# Nanobody design against an Actinomycetota anti-sigma factor antagonist

Target sequence: MEGPQRRHGDSGDSVGELAEGRAAEIVIDTGIEPTGAPLITVSGELDSSNVASLEAAIASITAERPERLVFDLSGLRFMDSAGISALIGATGKVRDVRLREPSQAVRRVIELTGLTGVLPIGP

Starting nanobody, numbered sequentially rather than by an antibody scheme: EVQLQASGGGFVQPGGSLRLSCAASGYTFSSNVIGWFRQAPGKEREFVSAINIGRFRRTYYADSVKGRFTISRDNSKNTVYLQMNSLRAEDTATYYCAPLGYFISLIMSGDDDYWGQGTQVTVSS

Co-folded model of the target and the binder:
């Protein structure tokens, strides 16, 4: 049984439903960048089990109706559809939403599909 | 979970018009942004248009359709429309609608089989 710790890729086994995963961990920090715009820093792994923390931070900041909101994604190792939906949701609440340092996969999808107008990347 | 159904496709001559509909089957809005993608045989999927239905009501268009296509919504019917004018042969494709985040997630994961049903638009003389 020399297999790596990511065991049991055997999906036919009922044990695989849950025995080896760890809950996704996320850290959300809020702040103000030097220009005065709100900054949300997201670190770790973002999925449906923890996206509510991000949604709460967005809701709190957008209640003050800022003109700009920056997401620092440099520490974000994984994001699923729940995370993407939360970011897109912010674009309906804030005129200028900006993503900093998204993962290569997220950047590539946005640039290749022509969605840079929806989720702008940059400083 | 909201199911979005694309409809209104058909056969039209170049220069003609069609109006596509994207209707939700429930009362729950699943996202602030509803988008259209299309795919022609042998080609990669292409973003077409999106509409943000939040406080800042914004529309987005791919350069290839700007000025010819108009996206709109009717919140009373929970429906998004794509009006396509001045159609060209290169607009021939299957058109799909869904929340934009759903499309992005599928592209990132490579799970192309989950795009759902689309509606066929064929532009030919």
């Amino acid at each position: 049984m020399e297999g790596p710790q990511r065991r049991h890729g055997d999906s036919g086994d009922s044990v695989g439903e849950l025995a080896e995963g760890r809950a996704a961990e996320i850290v959300i920090d809020t702040g103000i960048e030097p220009t005065g715009a709100p900054l949300i820093t997201v670190s770790g792994e973002l999925d449906s089990s923890n996206v509510a923390s991000l949604e709460a931070a967005i809701a709190s900041i957008t209640a003050e109706r800022p003109e700009r909101l920056v997401f620092d994604l440099s520490g974000l190792r994984f994001m699923d559809s729940a995370g993407i939906s939360a970011l897109i949701g912010a674009t309906g609440k804030v005129r200028d939403v900006r993503l900093r340092e998204p993962s290569q996969a997220v950047r590539r999808v946005i640039e290749l599909t022509g969605l840079t107008g929806v989720l702008p990347i940059g400083p | 979970e909201v199911q979005l159904q694309a409809s209104g496709g058909g056969f039209v001559q170049p220069g003609g018009s069609l109006r596509l509909s994207c209707a939700a089957s429930g009362y729950t809005f699943s996202s602030n942004v509803i988008g259209w993608f299309r795919q022609a045989p042998g080609k990669e999927r292409e973003f077409v248009s999106a509409i943000n239905i939040g406080r800042f009501r914004r529309t987005y268009y791919a350069d290839s359709v700007k000025g010819r296509f108009t996206i709109s919504r009717d919140n009373s019917k929970n429906t998004v429309y794509l009006q396509m004018n001045s159609l060209r042969a290169e607009d021939t494709a299957t058109y799909y609608c869904a929340p934009l985040g759903y499309f992005i997630s599928l592209i990132m994961s490579g799970d192309d089989d989950y795009w759902g049903q689309g509606t066929q638009v064929t532009v030919s003389s």

All complexes here are computer models, and the binding outcomes are predictions drawn from them, not measurements.

## CDR3 near target Ile84

In our computational screen, G101A+M108N is predicted to weaken binding, so the starting design remains the baseline. In that design, binder Gly101 only grazes target Ile84, Ser85 and Ile88, while binder Met108 rests against target Ile84, Val106 and Val109. The variant cannot be placed reliably on the target. A polar asparagine may suit that greasy patch poorly, but the two replacements are not separated here.

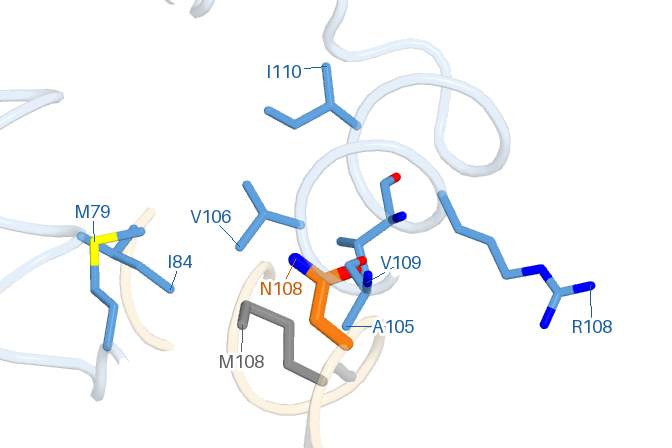
M108N near target Ile84, Val106 and Val109, overlaid on the earlier pose, with the old side chain gray, the new one orange and target residues blue. In every panel, a dashed line is a polar contact in that particular model; a bond that most other predictions lack is treated as absent in the text.

In this binder, R57V+I104V+S105K boosts predicted binding and becomes the baseline. In CDR3, the shorter Val104 keeps the contact with target Ile84 but gives up Leu115, and Lys105 lies against target Ser81 as the serine did. Position 57, in CDR2, has no lasting contact either way. These contacts do not explain the gain.

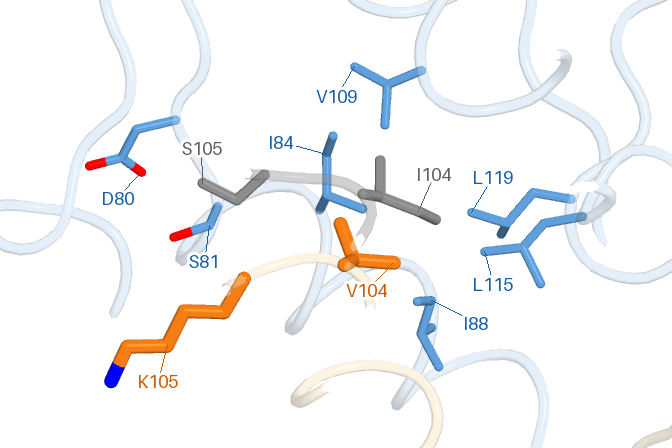
I104V+S105K with target Asp80, Ser81, Ile84 and Leu115.

## CDR2 and CDR1 along target Ile88 to Arg95

With N52T, the binder is expected to bind the target as before, and the baseline stands. Binder Asn52 only brushes target Thr91 and Gly92 in the current model, while threonine sits against Gly92. Exchanging these similarly sized polar side chains appears to matter little.

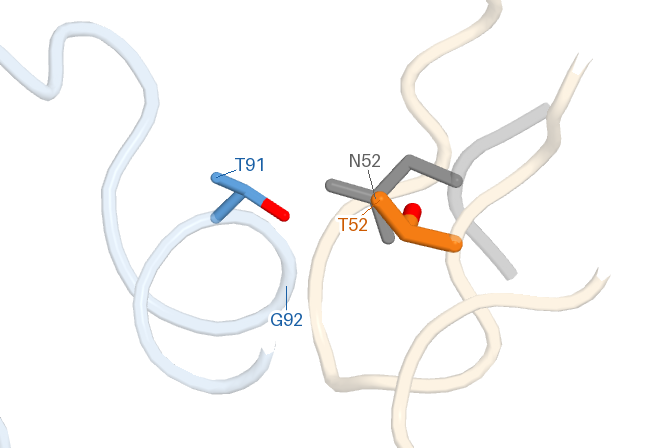
N52T beside target Thr91 and Gly92.

Against the target, the V33I+R58F+I107T form is predicted to perform far worse than the baseline and is dropped. In the baseline, binder Val33 meets target Ile88, Arg58 hydrogen-bonds to the backbone of target Arg95, and Ile107 touches target Thr113. The variant has no trustworthy binding pose. Phenylalanine cannot make a side-chain hydrogen bond, isoleucine adds bulk and threonine is less hydrophobic, so any of the three could contribute.

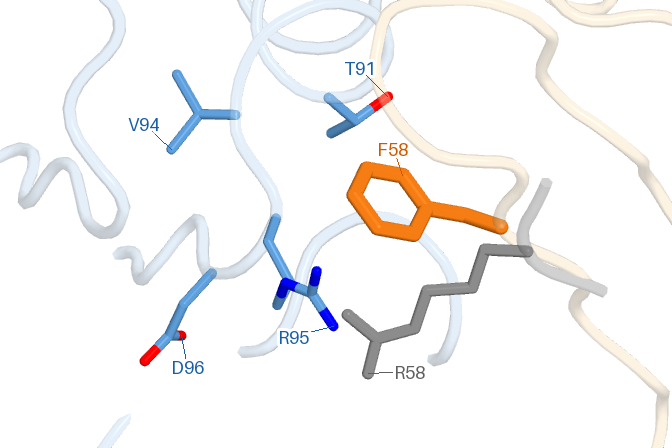
R58F near target Thr91, Val94 and Arg95.

Our screen predicts that S31T leaves binding unchanged, and it is not kept. Binder Ser31, in CDR1, just reaches target Ile88, and threonine makes no persistent contact. The position seems too peripheral for an extra methyl group to count.

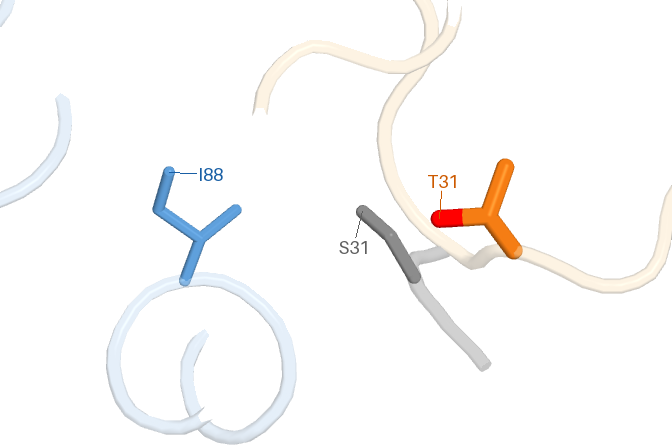
S31T near target Ile88.

R55K+F56L+G101A does not alter modelled binding, so the baseline holds. At binder position 55, lysine loses the arginine's hydrogen bond to the target Thr62 backbone and still puts a positive charge near target Arg65. Leu56 keeps the phenylalanine's contacts with target Val94 and Arg95, loses Lys93, and forms a main-chain hydrogen bond with Gly92. Ala101 skims target Ser85 and Ile88 as glycine does. Its tolerance here points to M108N as the likelier cause of the first variant's loss.

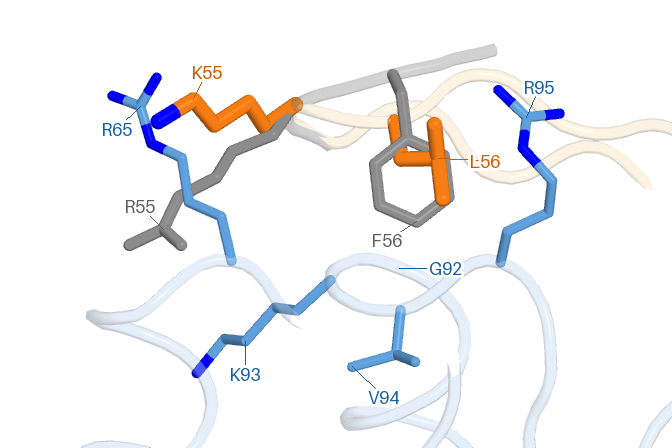
F56L+R55K with target Arg65 and Gly92 to Arg95, the old binder overlaid on the new pose.

## CDR3 near target Ser81 and Val109

Carrying M108I, the binder is predicted to engage the target about as readily as before, and methionine stays. Binder Met108 spans target Asp80, Ser81, Ile84 and Val109, whereas isoleucine reaches only Ser81 and Val109. A shorter side chain apparently serves here when it remains hydrophobic.

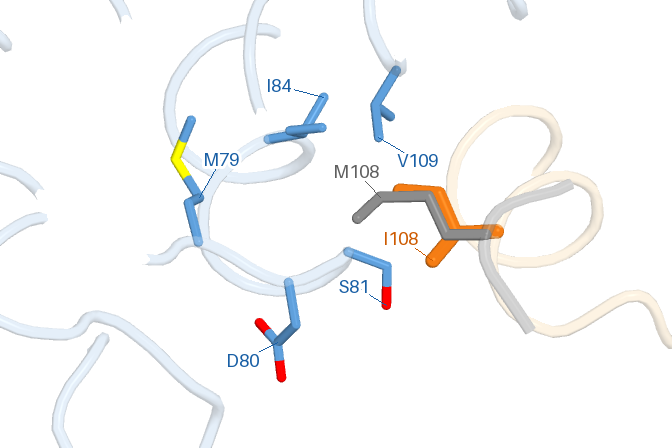
M108I with target Asp80, Ser81, Ile84 and Val109.

## CDR2 near target Arg65 and Arg95

The R55S+R58N form performs better than the baseline in the models and replaces it. Binder Arg55 hydrogen-bonds to the target Thr62 backbone but also lies against the like-charged Arg65, while Ser55 makes no consistent contact. Asn58 preserves the hydrogen bond to the target Arg95 backbone without carrying a charge. Removing two positive charges from a loop facing target arginines plausibly eases repulsion, though neither replacement is tested alone.

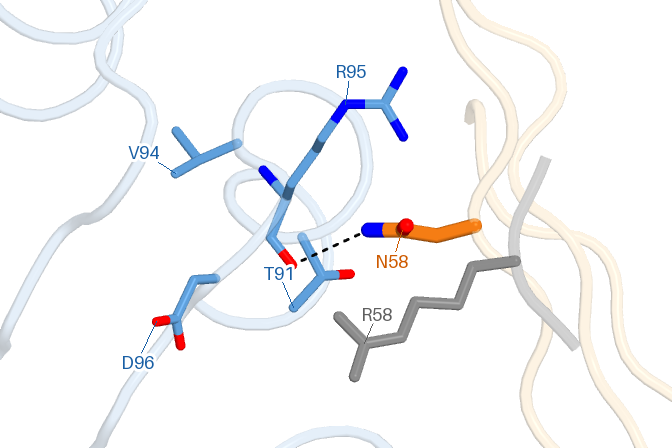
R58N with target Thr91, Val94 and Arg95.

## CDR3 at target Ile88, Leu115 and Val118

In the screen, L100T is predicted to weaken binding and is set aside. Binder Leu100 nestles among target Ile88, Leu115 and Val118, but threonine retains only Leu115. The pose shifts, and binder Phe37, Val104 and Met108 lose contacts with target Leu115, Ser81 and Thr113, respectively. New contacts, including CDR2 hydrogen bonds to target Thr91 and Gly92, do not compensate. The small, polar threonine probably leaves this hydrophobic cluster underfilled.

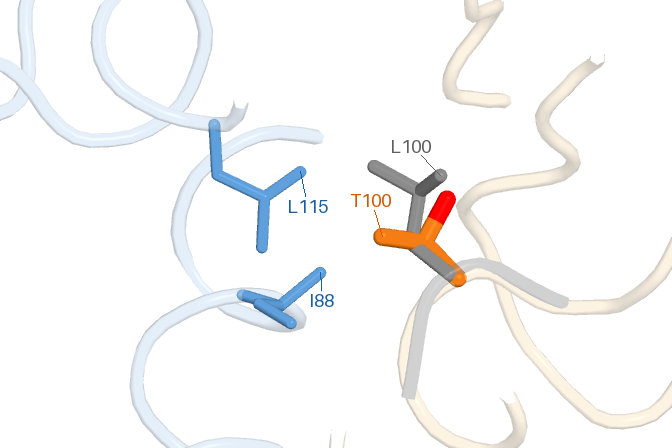
L100T with target Ile88 and Leu115, the old binder overlaid on the new pose.

L100T+I107V reduces predicted binding, leaving the baseline in place. Binder Thr100 makes only glancing contact with target Ile88 and Leu115, and Val107 keeps target Thr113 but loses the isoleucine's contact with Leu112. Binder Phe103 now reaches target Thr113, while Phe37 and Met108 lose the same contacts as in the previous variant. Since L100T is harmful alone, the valine's own effect is unclear.

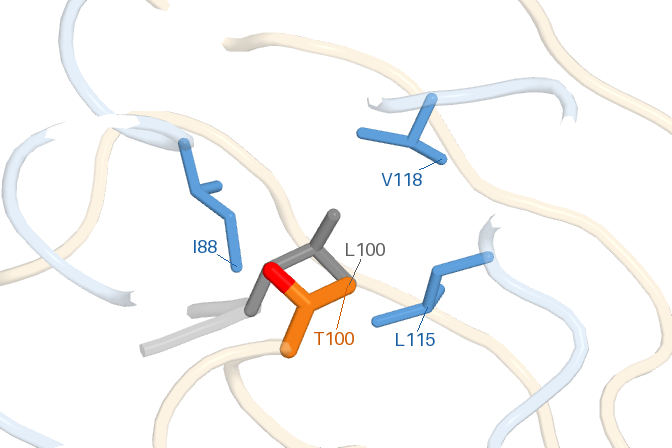
L100T with target Ile88, Leu115 and Val118.

## CDR2 over target Gly92 to Arg95

With F56N, the binder is expected to bind the target less readily, so phenylalanine stays. The ring of binder Phe56 covers target Gly92, Lys93, Val94 and Arg95, whereas asparagine only grazes the first two. Binder Asn58 gains a hydrogen bond to the target Thr91 backbone, which is not enough. Together with the earlier tolerance of leucine, this suggests that position 56 needs nonpolar bulk, though not necessarily a ring.

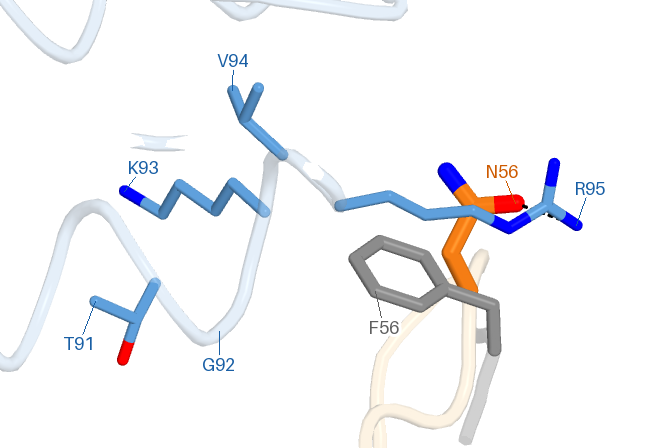
F56N beside target Gly92, Lys93, Val94 and Arg95.

## CDR3 around target Thr113

Against the target, the F103Y+I107Y form is predicted to outperform the baseline and is carried forward. Binder Phe103 has no stable contact, but Tyr103 leans on target Thr113 and hydrogen-bonds to its backbone, as the added hydroxyl would allow. Tyr107 touches Thr113 in this model, without the isoleucine's contact to Leu112. Elsewhere, binder Asn32 gains a hydrogen bond to the target Gly89 backbone and Lys105 meets target Ser81, while Phe37 and Val104 lose contacts. The new hydrogen bonds may help, but the gain belongs to the pair of replacements.

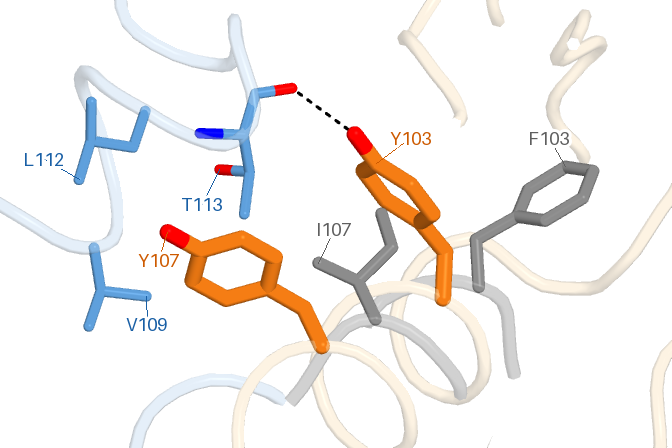
I107Y+F103Y with target Val109, Leu112 and Thr113.

## CDR2 at target Thr91 and Gly92

In our computational screen, N52A is predicted to strengthen binding and joins the baseline. Binder Asn52 lies against target Gly92, whereas alanine contacts Thr91. Binder Ser55 and Phe56 gain main-chain hydrogen bonds with target Gly92, and Asn58 gains a bond to the Val94 backbone. The smaller side chain likely lets the loop settle closer, which would also explain why the bulkier threonine brings no benefit.

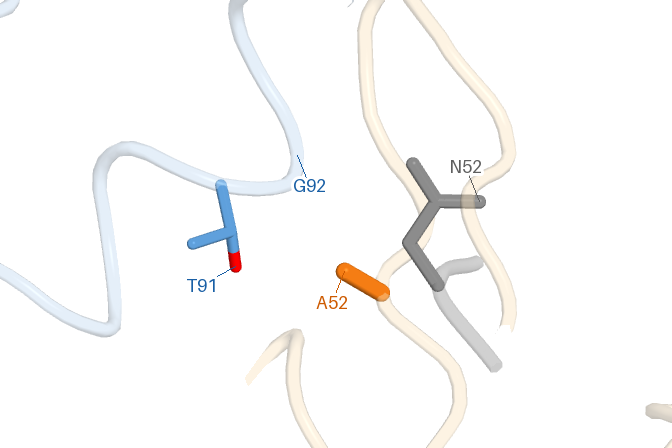
N52A beside target Thr91 and Gly92.

## The later positions of CDR3

In this binder, S109G+D111N does not alter predicted binding and is not adopted. Binder Ser109 lightly brushes target His8, Gly12 and Asp13, and glycine loses even that. Position 111 has no lasting contact as aspartate or asparagine. Both seem to lie outside the working interface.

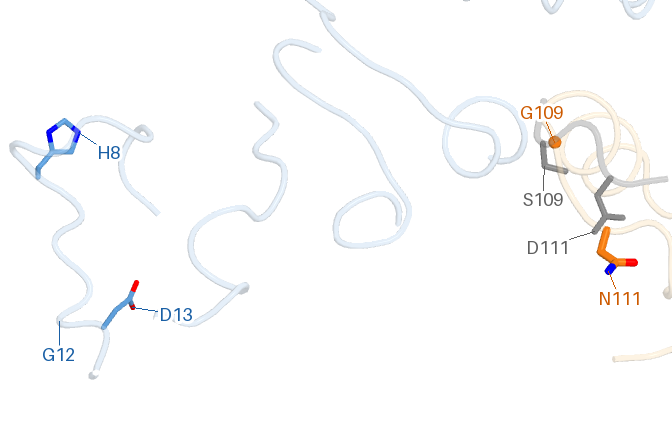
S109G+D111N near target His8, Gly12 and Asp13.

With Y107L, the binder is modelled as binding less readily, and tyrosine is retained. In the current baseline, binder Tyr107 stretches across target Val109, Leu112 and Thr113, while leucine reaches only Thr113. Binder Tyr60 and Lys105 also lose contacts with target Gly117 and Ser81, although Phe47 and Val104 pick up others. The broad ring probably covers this helix surface better than a branched aliphatic side chain.

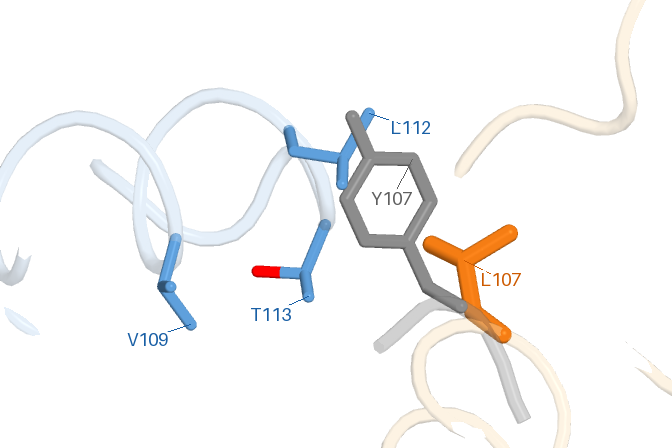
Y107L with target Val109, Leu112 and Thr113.

## The resulting complex

The best design carries N52A+R55S+R57V+R58N+F103Y+I104V+S105K+I107Y. It is predicted to bind far better than the starting nanobody, with a confidently modelled interface.

Final sequence: EVQLQASGGGFVQPGGSLRLSCAASGYTFSSNVIGWFRQAPGKEREFVSAIAIGSFVNTYYADSVKGRFTISRDNSKNTVYLQMNSLRAEDTATYYCAPLGYYVKLYMSGDDDYWGQGTQVTVSS

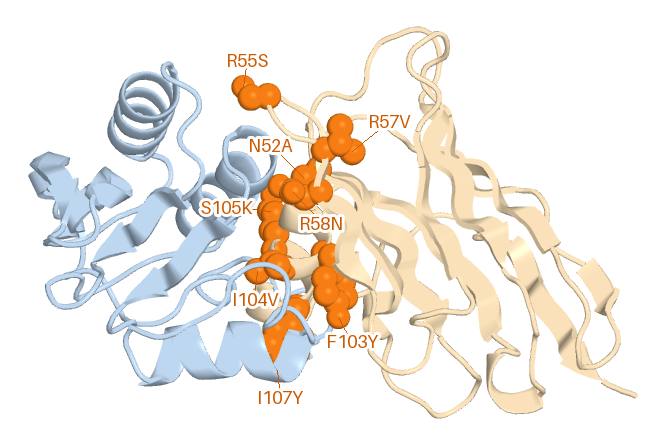
The whole final complex, with the target pale blue, the binder pale orange and side chains that differ from the start as orange spheres.

## What the target wants from a binder

The predictions favor hydrophobic coverage of target Ile84, Ile88, Val109, Leu115 and Val118. Binder Leu100 is central, with Val33, Phe47, Tyr60 and Val104 contributing contacts, and position 108 accepts methionine or isoleucine. Around target Thr113, the models prefer tyrosines at binder positions 103 and 107, the first hydrogen-bonding to the backbone and the second spreading over the helix.

Along target Thr91 to Arg95, they favor a CDR2 that can hydrogen-bond to the backbone, with a small alanine at 52, a large nonpolar residue at 56, and neutral serine and asparagine at 55 and 58.

The predictions argue against small polar residues at binder positions 56 and 100, and against leucine in place of Tyr107. Evidence from combined replacements also cautions, less firmly, against asparagine at 108, phenylalanine at 58, and positive charge facing target Arg65 and Arg95.